# Fitting a nanobody to a DUF433 domain-containing protein

The surface this nanobody covered on its target, a bacterial DUF433 domain-containing protein, was mostly helical, with a few loop residues in between. It mixed greasy side chains, including isoleucine, methionine and phenylalanine, with acidic ones, and it offered backbone atoms for hydrogen bonding.

Target sequence: MGEAIANLEHKYVTVGKDREAFIRGTRVKVKNLIIHYKSGMPIEEILEGFPNIAPAQLFDALSYYHDNQQEIEASIRRDDLKEIKKEFKLELQLDGTLKRR

Starting nanobody sequence: EVQLVESGGGLVQAGGSLGLSCSASGLIASRAIFGWYRQAPGKQREFVARINPLGGTKYADTVKGRFTISRDNAKNTVYLQMNSLKPEDTAVYYCSSLYFGRVEYWGQGTLVTVSS

In silico complex, binder last:
């Protein structure tokens, strides 16, 4: 009963063993929707880019994000760091320089 | 530090074509919305085109059918192909990005001059 009640707060979102949240019944990660939302993409454009996601599912993912904001943003930052490390290695090898801050 | 650097501007005859490039550094291109804006002397900066990370594009009515925005995420580069150019397209063209946290970045611009 308690676990079913907790799941009903975000009925379109399911969480796997690795704490990754997905849209229930799909392979779409909540954080992938959130990345676009936080980049400023209009809701309509997000839906166009994920044609198997209905508006109710997207808004539930946004609600889930705001309930779990610190965790989801930390996961996105970890993914960003991995991608930045790959880009630095490629740029170093091709031209011998690093992107600077 | 994020940097956007435009290139490809120059002088072109009306009816001609010109391709602009924008090289981005310090960001993950696959997570940015990129745009092109332009500013003619004495006028307000105006929207030209944008491309989102999912491939969706938007264009100003004045350039639809003539301009094409595209991106190459592996090269961190955004392009603006401008065809059927008119004297009214003369402007400084700016590359922009909107990135995670809704942070805006701007390039320094590249001048396009279309002569009649």
């Amino acid at each position: 009963m308690g676990e079913a009640i907790a799941n009903l707060e975000h009925k379109y979102v399911t969480v796997g063993k690795d704490r990754e949240a997905f849209i229930r019944g799909t392979r779409v990660k909540v954080k992938n929707l959130i990345i676009h939302y936080k980049s400023g993409m209009p809701i309509e454009e997000i839906l166009e880019g994920f044609p198997n996601i209905a508006p109710a599912q997207l808004f539930d993912a946004l609600s889930y994000y705001h309930d779990n904001q610190q965790e989801i943003e930390a996961s996105i930052r970890r993914d960003d760091l991995k991608e930045i490390k790959k880009e630095f290695k490629l740029e170093l090898q091709l031209d011998g320089t690093l992107k600077r801050r | 530090e994020v940097q956007l650097v435009e290139s490809g501007g120059g002088l072109v005859q009306a009816g001609g074509s010109l391709g602009l490039s924008c090289s981005a550094s310090g960001l993950i291109a696959s997570r940015a919305i990129f745009g092109w804006y332009r500013q003619a002397p004495g006028k307000q900066r105006e929207f030209v085109a944008r491309i989102n990370p999912l491939g969706g594009t938007k264009y100003a009515d004045t350039v639809k059918g003539r301009f094409t925005i595209s991106r190459d995420n592996a090269k961190n580069t955004v392009y603006l192909q401008m065809n059927s150019l008119k004297p009214e397209d003369t402007a400084v063209y700016y590359c922009s990005s909107l990135y995670f946290g809704r942070v805006e970045y701007w390039g320094q611009g590249t001048l396009v001059t279309v002569s009649s």

Residues are numbered sequentially along each chain, not by an antibody scheme. All structures and outcomes here are computed predictions, and none was measured in an assay.

The starting binder used all three of its binding loops, or CDRs. In CDR1, Ile28 rested against the target's Asp80 and Glu83, while Arg31 formed a salt bridge with Asp80. In CDR2, Arg50 and Asn52 engaged the target's Glu45, and Pro53 and Leu54 covered its His36 and Met41. CDR3 lay along the target around Lys38, held by backbone hydrogen bonds.

A script chose the swaps. Each trial was built on the best design so far, called the baseline, and compared with it.

## Trial 1: I28Y

The binder was modified through I28Y, and its predicted affinity fell sharply. Ile28 in CDR1 had leaned on the target's Asp80 and Glu83, but with tyrosine there, no reliable binding pose emerged. A long aromatic side chain may have been too bulky to lie against that helix. The starting design remained the baseline.

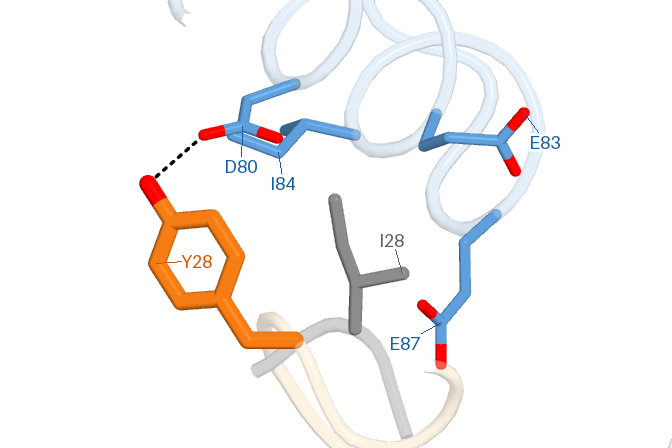
I28Y beside target Asp80, Glu83, Ile84 and Glu87, with the old side chain in gray, the new one in orange and target residues in blue. Here and below, any dashes link polar atoms that lie close in one sampled model; the text counts only contacts that most of the models share.

## Trial 2: L27E/I28L/L98Q

Given L27E/I28L/L98Q, the binder was predicted to bind far worse. In CDR1, Leu27 had grazed the target's Glu87 and Ile28 had met its Asp80 and Glu83, while Leu98 in CDR3 had covered target Ser39 and Gly40. The variant could not be placed with confidence. A new glutamate near an acidic helix could have been repelled, but no single swap could be blamed, and the set was dropped.

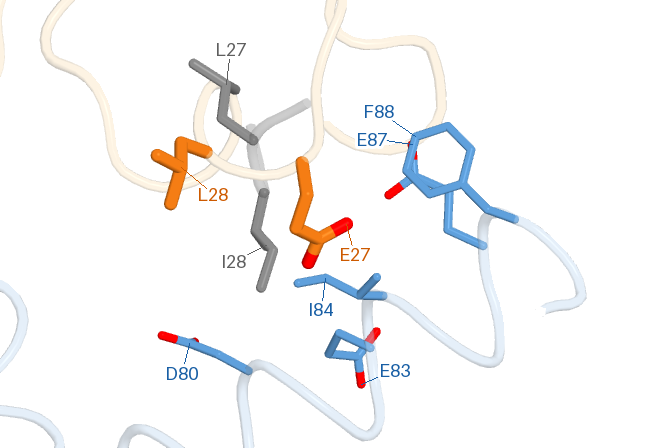
L27E and I28L near target Asp80, Glu83, Ile84, Glu87 and Phe88.

## Trial 3: G26D/R50F/N52W

The predicted effect of G26D/R50F/N52W was much weaker binding. Gly26 in CDR1 had made no lasting contact, but in CDR2, Arg50 had formed a salt bridge with the target's Glu45 and Asn52 had hydrogen-bonded to it. Large aromatic rings plausibly made poor substitutes around that carboxylate, although the uncertain pose left this unconfirmed. The baseline stood.

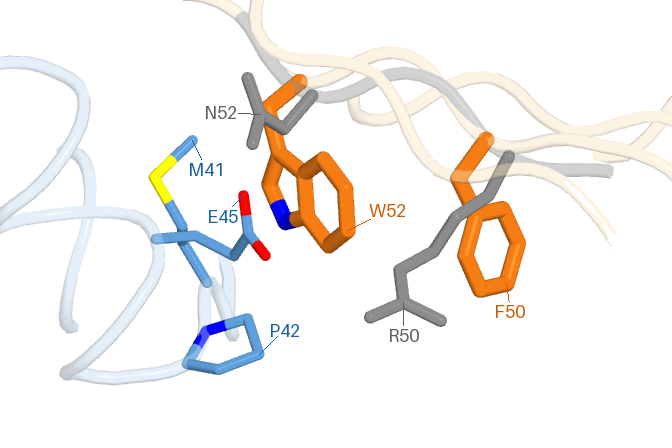
R50F and N52W near target Met41, Pro42 and Glu45.

## Trial 4: R50N/L98Y

Modelling R50N/L98Y suggested far poorer binding, with no dependable pose. Asparagine at binder position 50 lacked the reach and charge that had paired arginine with the target's Glu45. Tyrosine also added bulk where the binder's Leu98 had sat against target Ser39 and Gly40. Either change might have done the damage, and neither was kept.

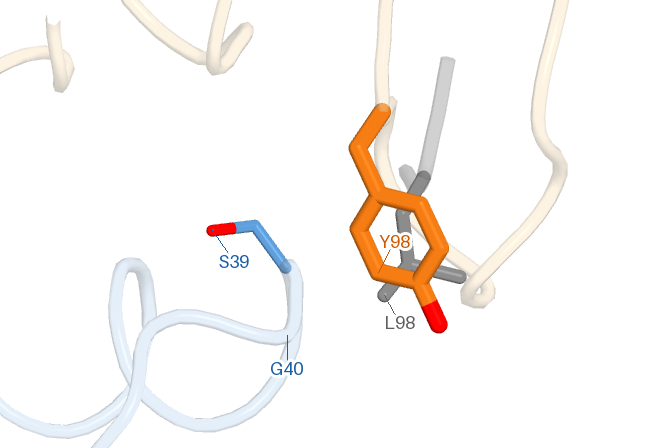
L98Y beside target Ser39 and Gly40.

## Trial 5: R31K

After R31K, the binder was expected to bind much more loosely. Arg31 in CDR1 had lain against the target's Ile35 and paired with its Asp80. Lysine preserved the positive charge, yet the complex no longer settled into a clear arrangement. This particular baseline may have depended on arginine's broad, flat tip for its hold on Asp80. The swap was set aside.

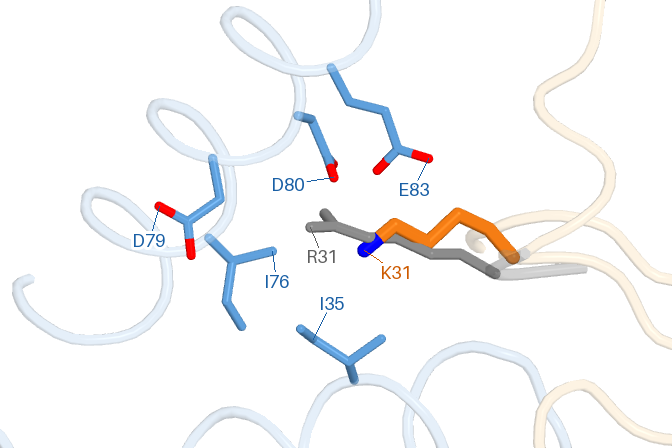
R31K among target Ile35, Ile76, Asp79, Asp80 and Glu83.

## Trial 6: F100P

The binder was altered through F100P, and its computed affinity fell. Phe100 in CDR3 had nestled against the target's Lys38 and Ile76, whereas the proline variant had no trustworthy pose. Proline offers less surface and restricts the backbone, so it may have cost both packing and loop shape. Phenylalanine stayed.

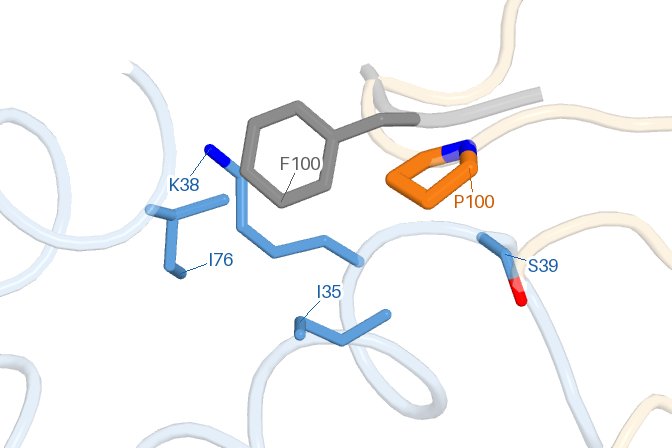
F100P near target Ile35, Lys38, Ser39 and Ile76.

## Trial 7: Y99D

Given Y99D, the binder was predicted to bind worse. Tyr99 in CDR3 had only brushed the target's Lys38 and Ser39, and the variant's position was uncertain, so the contacts explained little. A short, negative side chain may have been unwelcome near a surface already rich in acids. The baseline did not change.

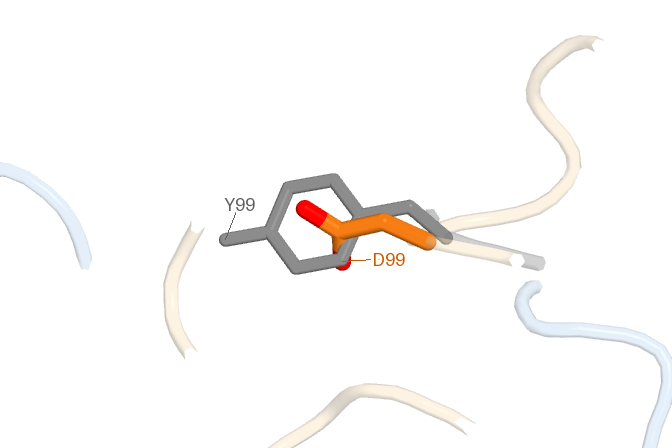
Y99D, with no target residue close enough to be drawn.

## Trial 8: A29F/L54F/G101Q

The predicted effect of A29F/L54F/G101Q was stronger binding. Position 29 in CDR1 made no steady contact before or after. In CDR2, Phe54 took over leucine's place against the target's His36, Met41, Gly49 and Phe50, perhaps filling that largely nonpolar patch better.

In CDR3, Gln101 kept glycine's backbone hydrogen bond with target Lys38 and added hydrogen bonds to Lys38 and Glu73. Both the ring and the amide were plausible contributors, but this trial could not divide the credit. All three swaps entered the baseline.

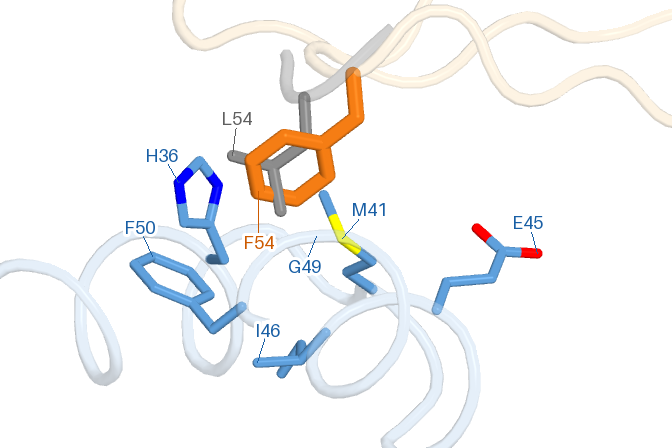
L54F among target His36, Met41, Glu45, Ile46, Gly49 and Phe50.

## Trial 9: A32S

Modelling A32S suggested much poorer binding. Ala32 in CDR1 had no consistent contact with the target, yet adding a hydroxyl left the binder without a convincing pose. The contacts did not explain this result, and the baseline kept its alanine.

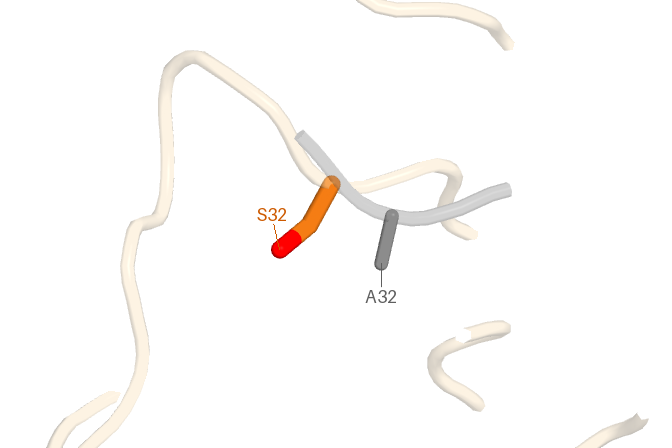
A32S, with no target residue near enough to show.

## Trial 10: A32S/L98Q

After A32S/L98Q, the binder was expected to bind tighter, and both swaps were carried forward. Ser32 made no steady target contact. In CDR3, Leu98 had by now only skimmed the target's Ser39 and Gly40, and Gln98 just skimmed Ser39.

The larger change came next door. The binder's Tyr99 now lay against target Ile35 and Asp80 and hydrogen-bonded to Asp80, while its Arg102 lost a hydrogen bond to the backbone of target Tyr37. Since A32S alone had fared badly on the same baseline, L98Q made the difference in the presence of Ser32, possibly by letting CDR3 settle differently.

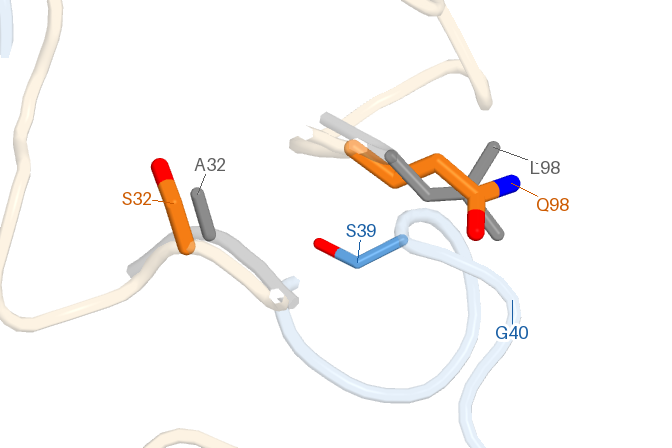
A32S and L98Q, with target Ser39 and Gly40.

## Trial 11: F54L

The binder was modified through F54L, and its predicted affinity dropped. Leucine in CDR2 still reached the target's His36, Met41, Gly49 and Phe50. Elsewhere, binder Lys58 came to rest on target Glu45, and binder Tyr99 lost its contact with target Ile35. This reversal isolated position 54 and suggested that the broader ring seated the binder better, even with the same neighbours. Phe54 stayed.

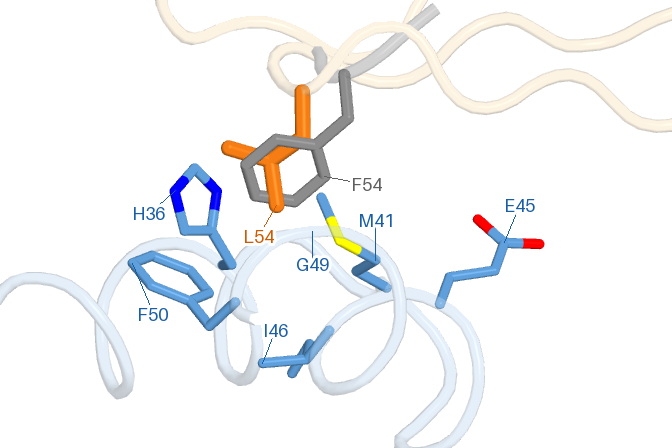
F54L among target His36, Met41, Glu45, Ile46, Gly49 and Phe50.

## Trial 12: F34M

Given F34M, the binder was predicted to bind better. Neither side chain at this CDR1 position touched the target consistently, so the contacts offered no explanation. A flexible methionine might have adjusted the packing beneath the binding loops. Met34 joined the baseline.

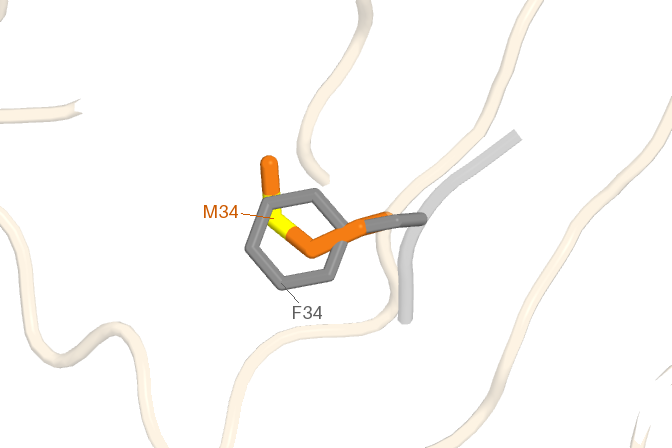
F34M, with no target residue close enough to appear.

## Trial 13: R31K

The computed effect of R31K on this baseline was stronger binding, and the swap was kept. The binder gave up Arg31's salt bridge with target Asp80, and Lys31 made only glancing contact with the target's Asn32, Ile35 and His36. Those contacts alone did not explain a gain.

The same swap had been very costly in trial 5. One possible reason for the difference was that the binder's Tyr99 now hydrogen-bonded to Asp80, making arginine dispensable.

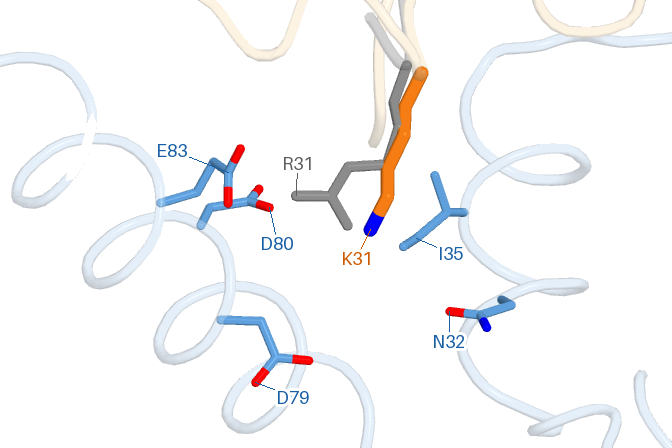
R31K among target Asn32, Ile35, Asp79, Asp80 and Glu83.

## Trial 14: F54L/Q101S

Modelling F54L/Q101S suggested poorer binding. Leu54 in CDR2 met the same target residues as phenylalanine. In CDR3, Ser101 kept the backbone hydrogen bond with target Lys38 but lost glutamine's bond to Glu73, probably for lack of reach. Binder Arg102 also lost its backbone bond with Lys38, while binder Phe100 gained contact with target Ile35. Because F54L had been unfavorable alone, serine's share was unclear. Neither swap was retained.

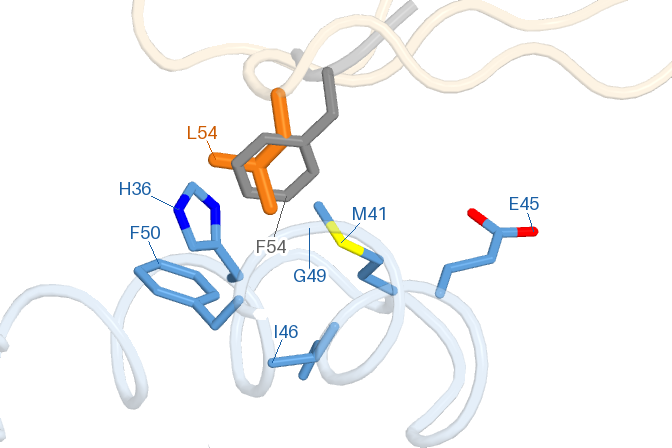
F54L near target His36, Met41, Glu45, Ile46, Gly49 and Phe50.

## Trial 15: I33V/R102G

After I33V/R102G, the binder was expected to bind far more loosely. Ile33 in CDR1 had spanned the target's Ser39 and Met41, but the shorter valine reached only Met41. In CDR3, Gly102 preserved the backbone bond with target Lys38, while Gln98 lost the hydrogen bond it had by then formed to the backbone of target Ser39. Thinner packing and a floppier loop could both have contributed. The baseline held.

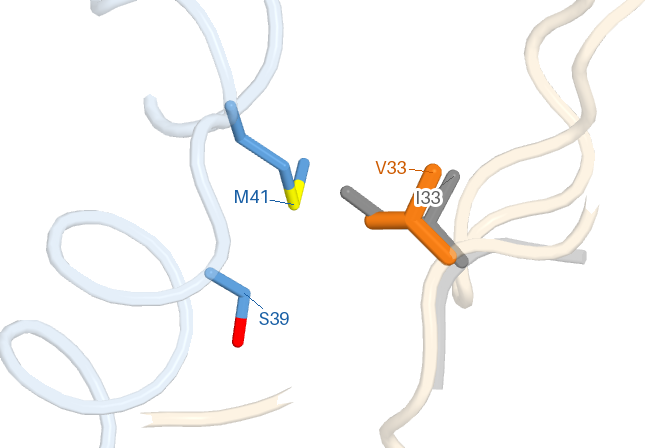
I33V beside target Ser39 and Met41.

## Trial 16: N52S/Y99V

The binder was changed through N52S/Y99V, and its predicted affinity fell steeply, with no reliable pose. Asn52 in CDR2 had hydrogen-bonded to the target's Glu45, and Tyr99 in CDR3 had lain against its Ile35 and bonded to Asp80. Serine may have been too short, and valine had neither ring nor hydroxyl. Their effects could not be separated, and both were discarded.

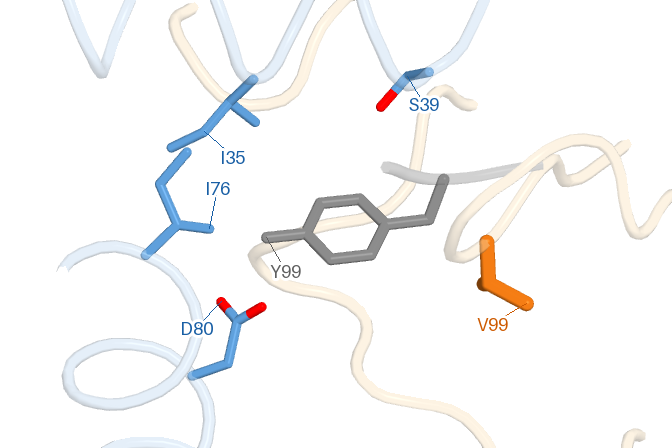
Y99V near target Ile35, Ser39, Ile76 and Asp80.

## Trial 17: Q98Y/R102H

Given Q98Y/R102H, the binder was predicted to bind much worse. In CDR3, Tyr98 merely grazed the target's Ser39, where glutamine had hydrogen-bonded to the backbone. His102 rested on target Lys38 and bonded to its backbone, in place of arginine's backbone-to-backbone link. Rigid rings may have followed this stretch less well than flexible side chains, though neither swap was tested alone. The baseline was unchanged.

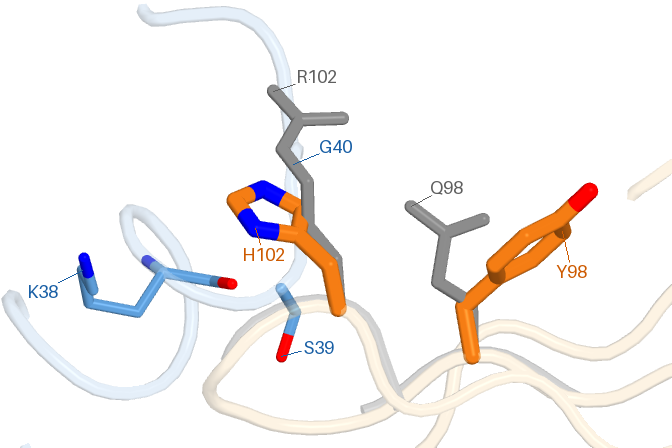
Q98Y and R102H beside target Lys38, Ser39 and Gly40.

## Trial 18: F54L/Y99L/R102H

The expected effect of F54L/Y99L/R102H was far weaker binding, and the variant could not be placed reliably. The binder lost the Phe54 ring that had covered the patch around target Met41, along with the Tyr99 hydroxyl suited to target Asp80. Its Arg102, a backbone partner of target Lys38, was replaced too. Several losses may have compounded, and none of the swaps was kept.

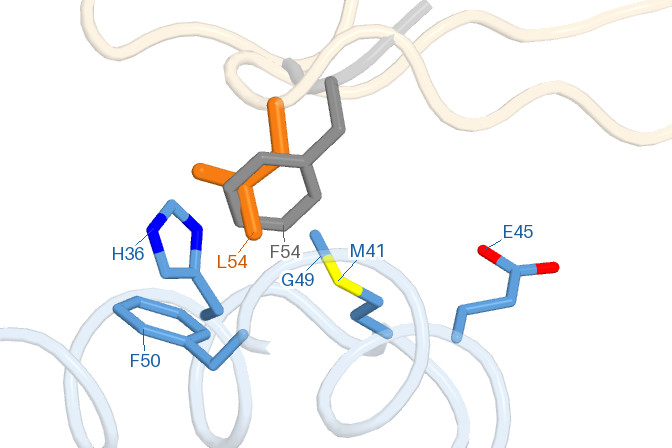
F54L near target His36, Met41, Glu45, Gly49 and Phe50.

## The best design

The baseline from trial 13 was the best overall. It carried A29F/R31K/A32S/F34M/L54F/L98Q/G101Q, had a confidently modelled interface, and was predicted to bind far better than the start.

Final nanobody sequence: EVQLVESGGGLVQAGGSLGLSCSASGLIFSKSIMGWYRQAPGKQREFVARINPFGGTKYADTVKGRFTISRDNAKNTVYLQMNSLKPEDTAVYYCSSQYFQRVEYWGQGTLVTVSS

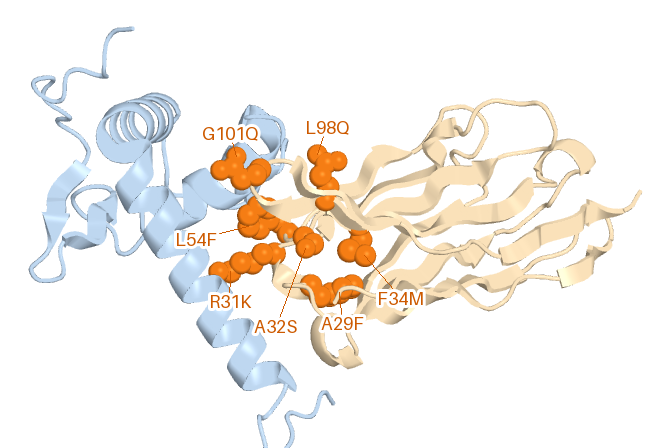
The whole final complex, with the target in pale blue, the binder in pale orange and side chains that differ from the start as orange spheres.

## What this target wants from a binder

The predictions favored nonpolar cover around the target's His36, Met41 and Phe50. The clearest preference was for phenylalanine over leucine at binder position 54, with Pro53 and Ile33 covering Met41 alongside it. The binder's Ile28 supplied a compact, branched side chain against the helix bearing target Asp80, and its Phe100 laid a ring against target Lys38, Glu73 and Ile76.

They also favored polar partners for the target's acids: binder Arg50 and Asn52 for Glu45, Tyr99 for Asp80, and Gln101 for Glu73. The target's backbone was part of the grip, with Ser39 bonded to binder Gln98, and Lys38 to the main chain of binder residues 101 and 102.

The predictions argued against tyrosine at binder position 28, aspartate at 99 and proline at 100. Designs that stripped the acids of their partners or put tyrosine at 98 also fared poorly, though that evidence came from combined swaps. Context mattered as well: Met34 helped without steady target contact, Ser32 was accepted only alongside Gln98, and Lys31 was favored only in a later design where Tyr99 already engaged the target's Asp80.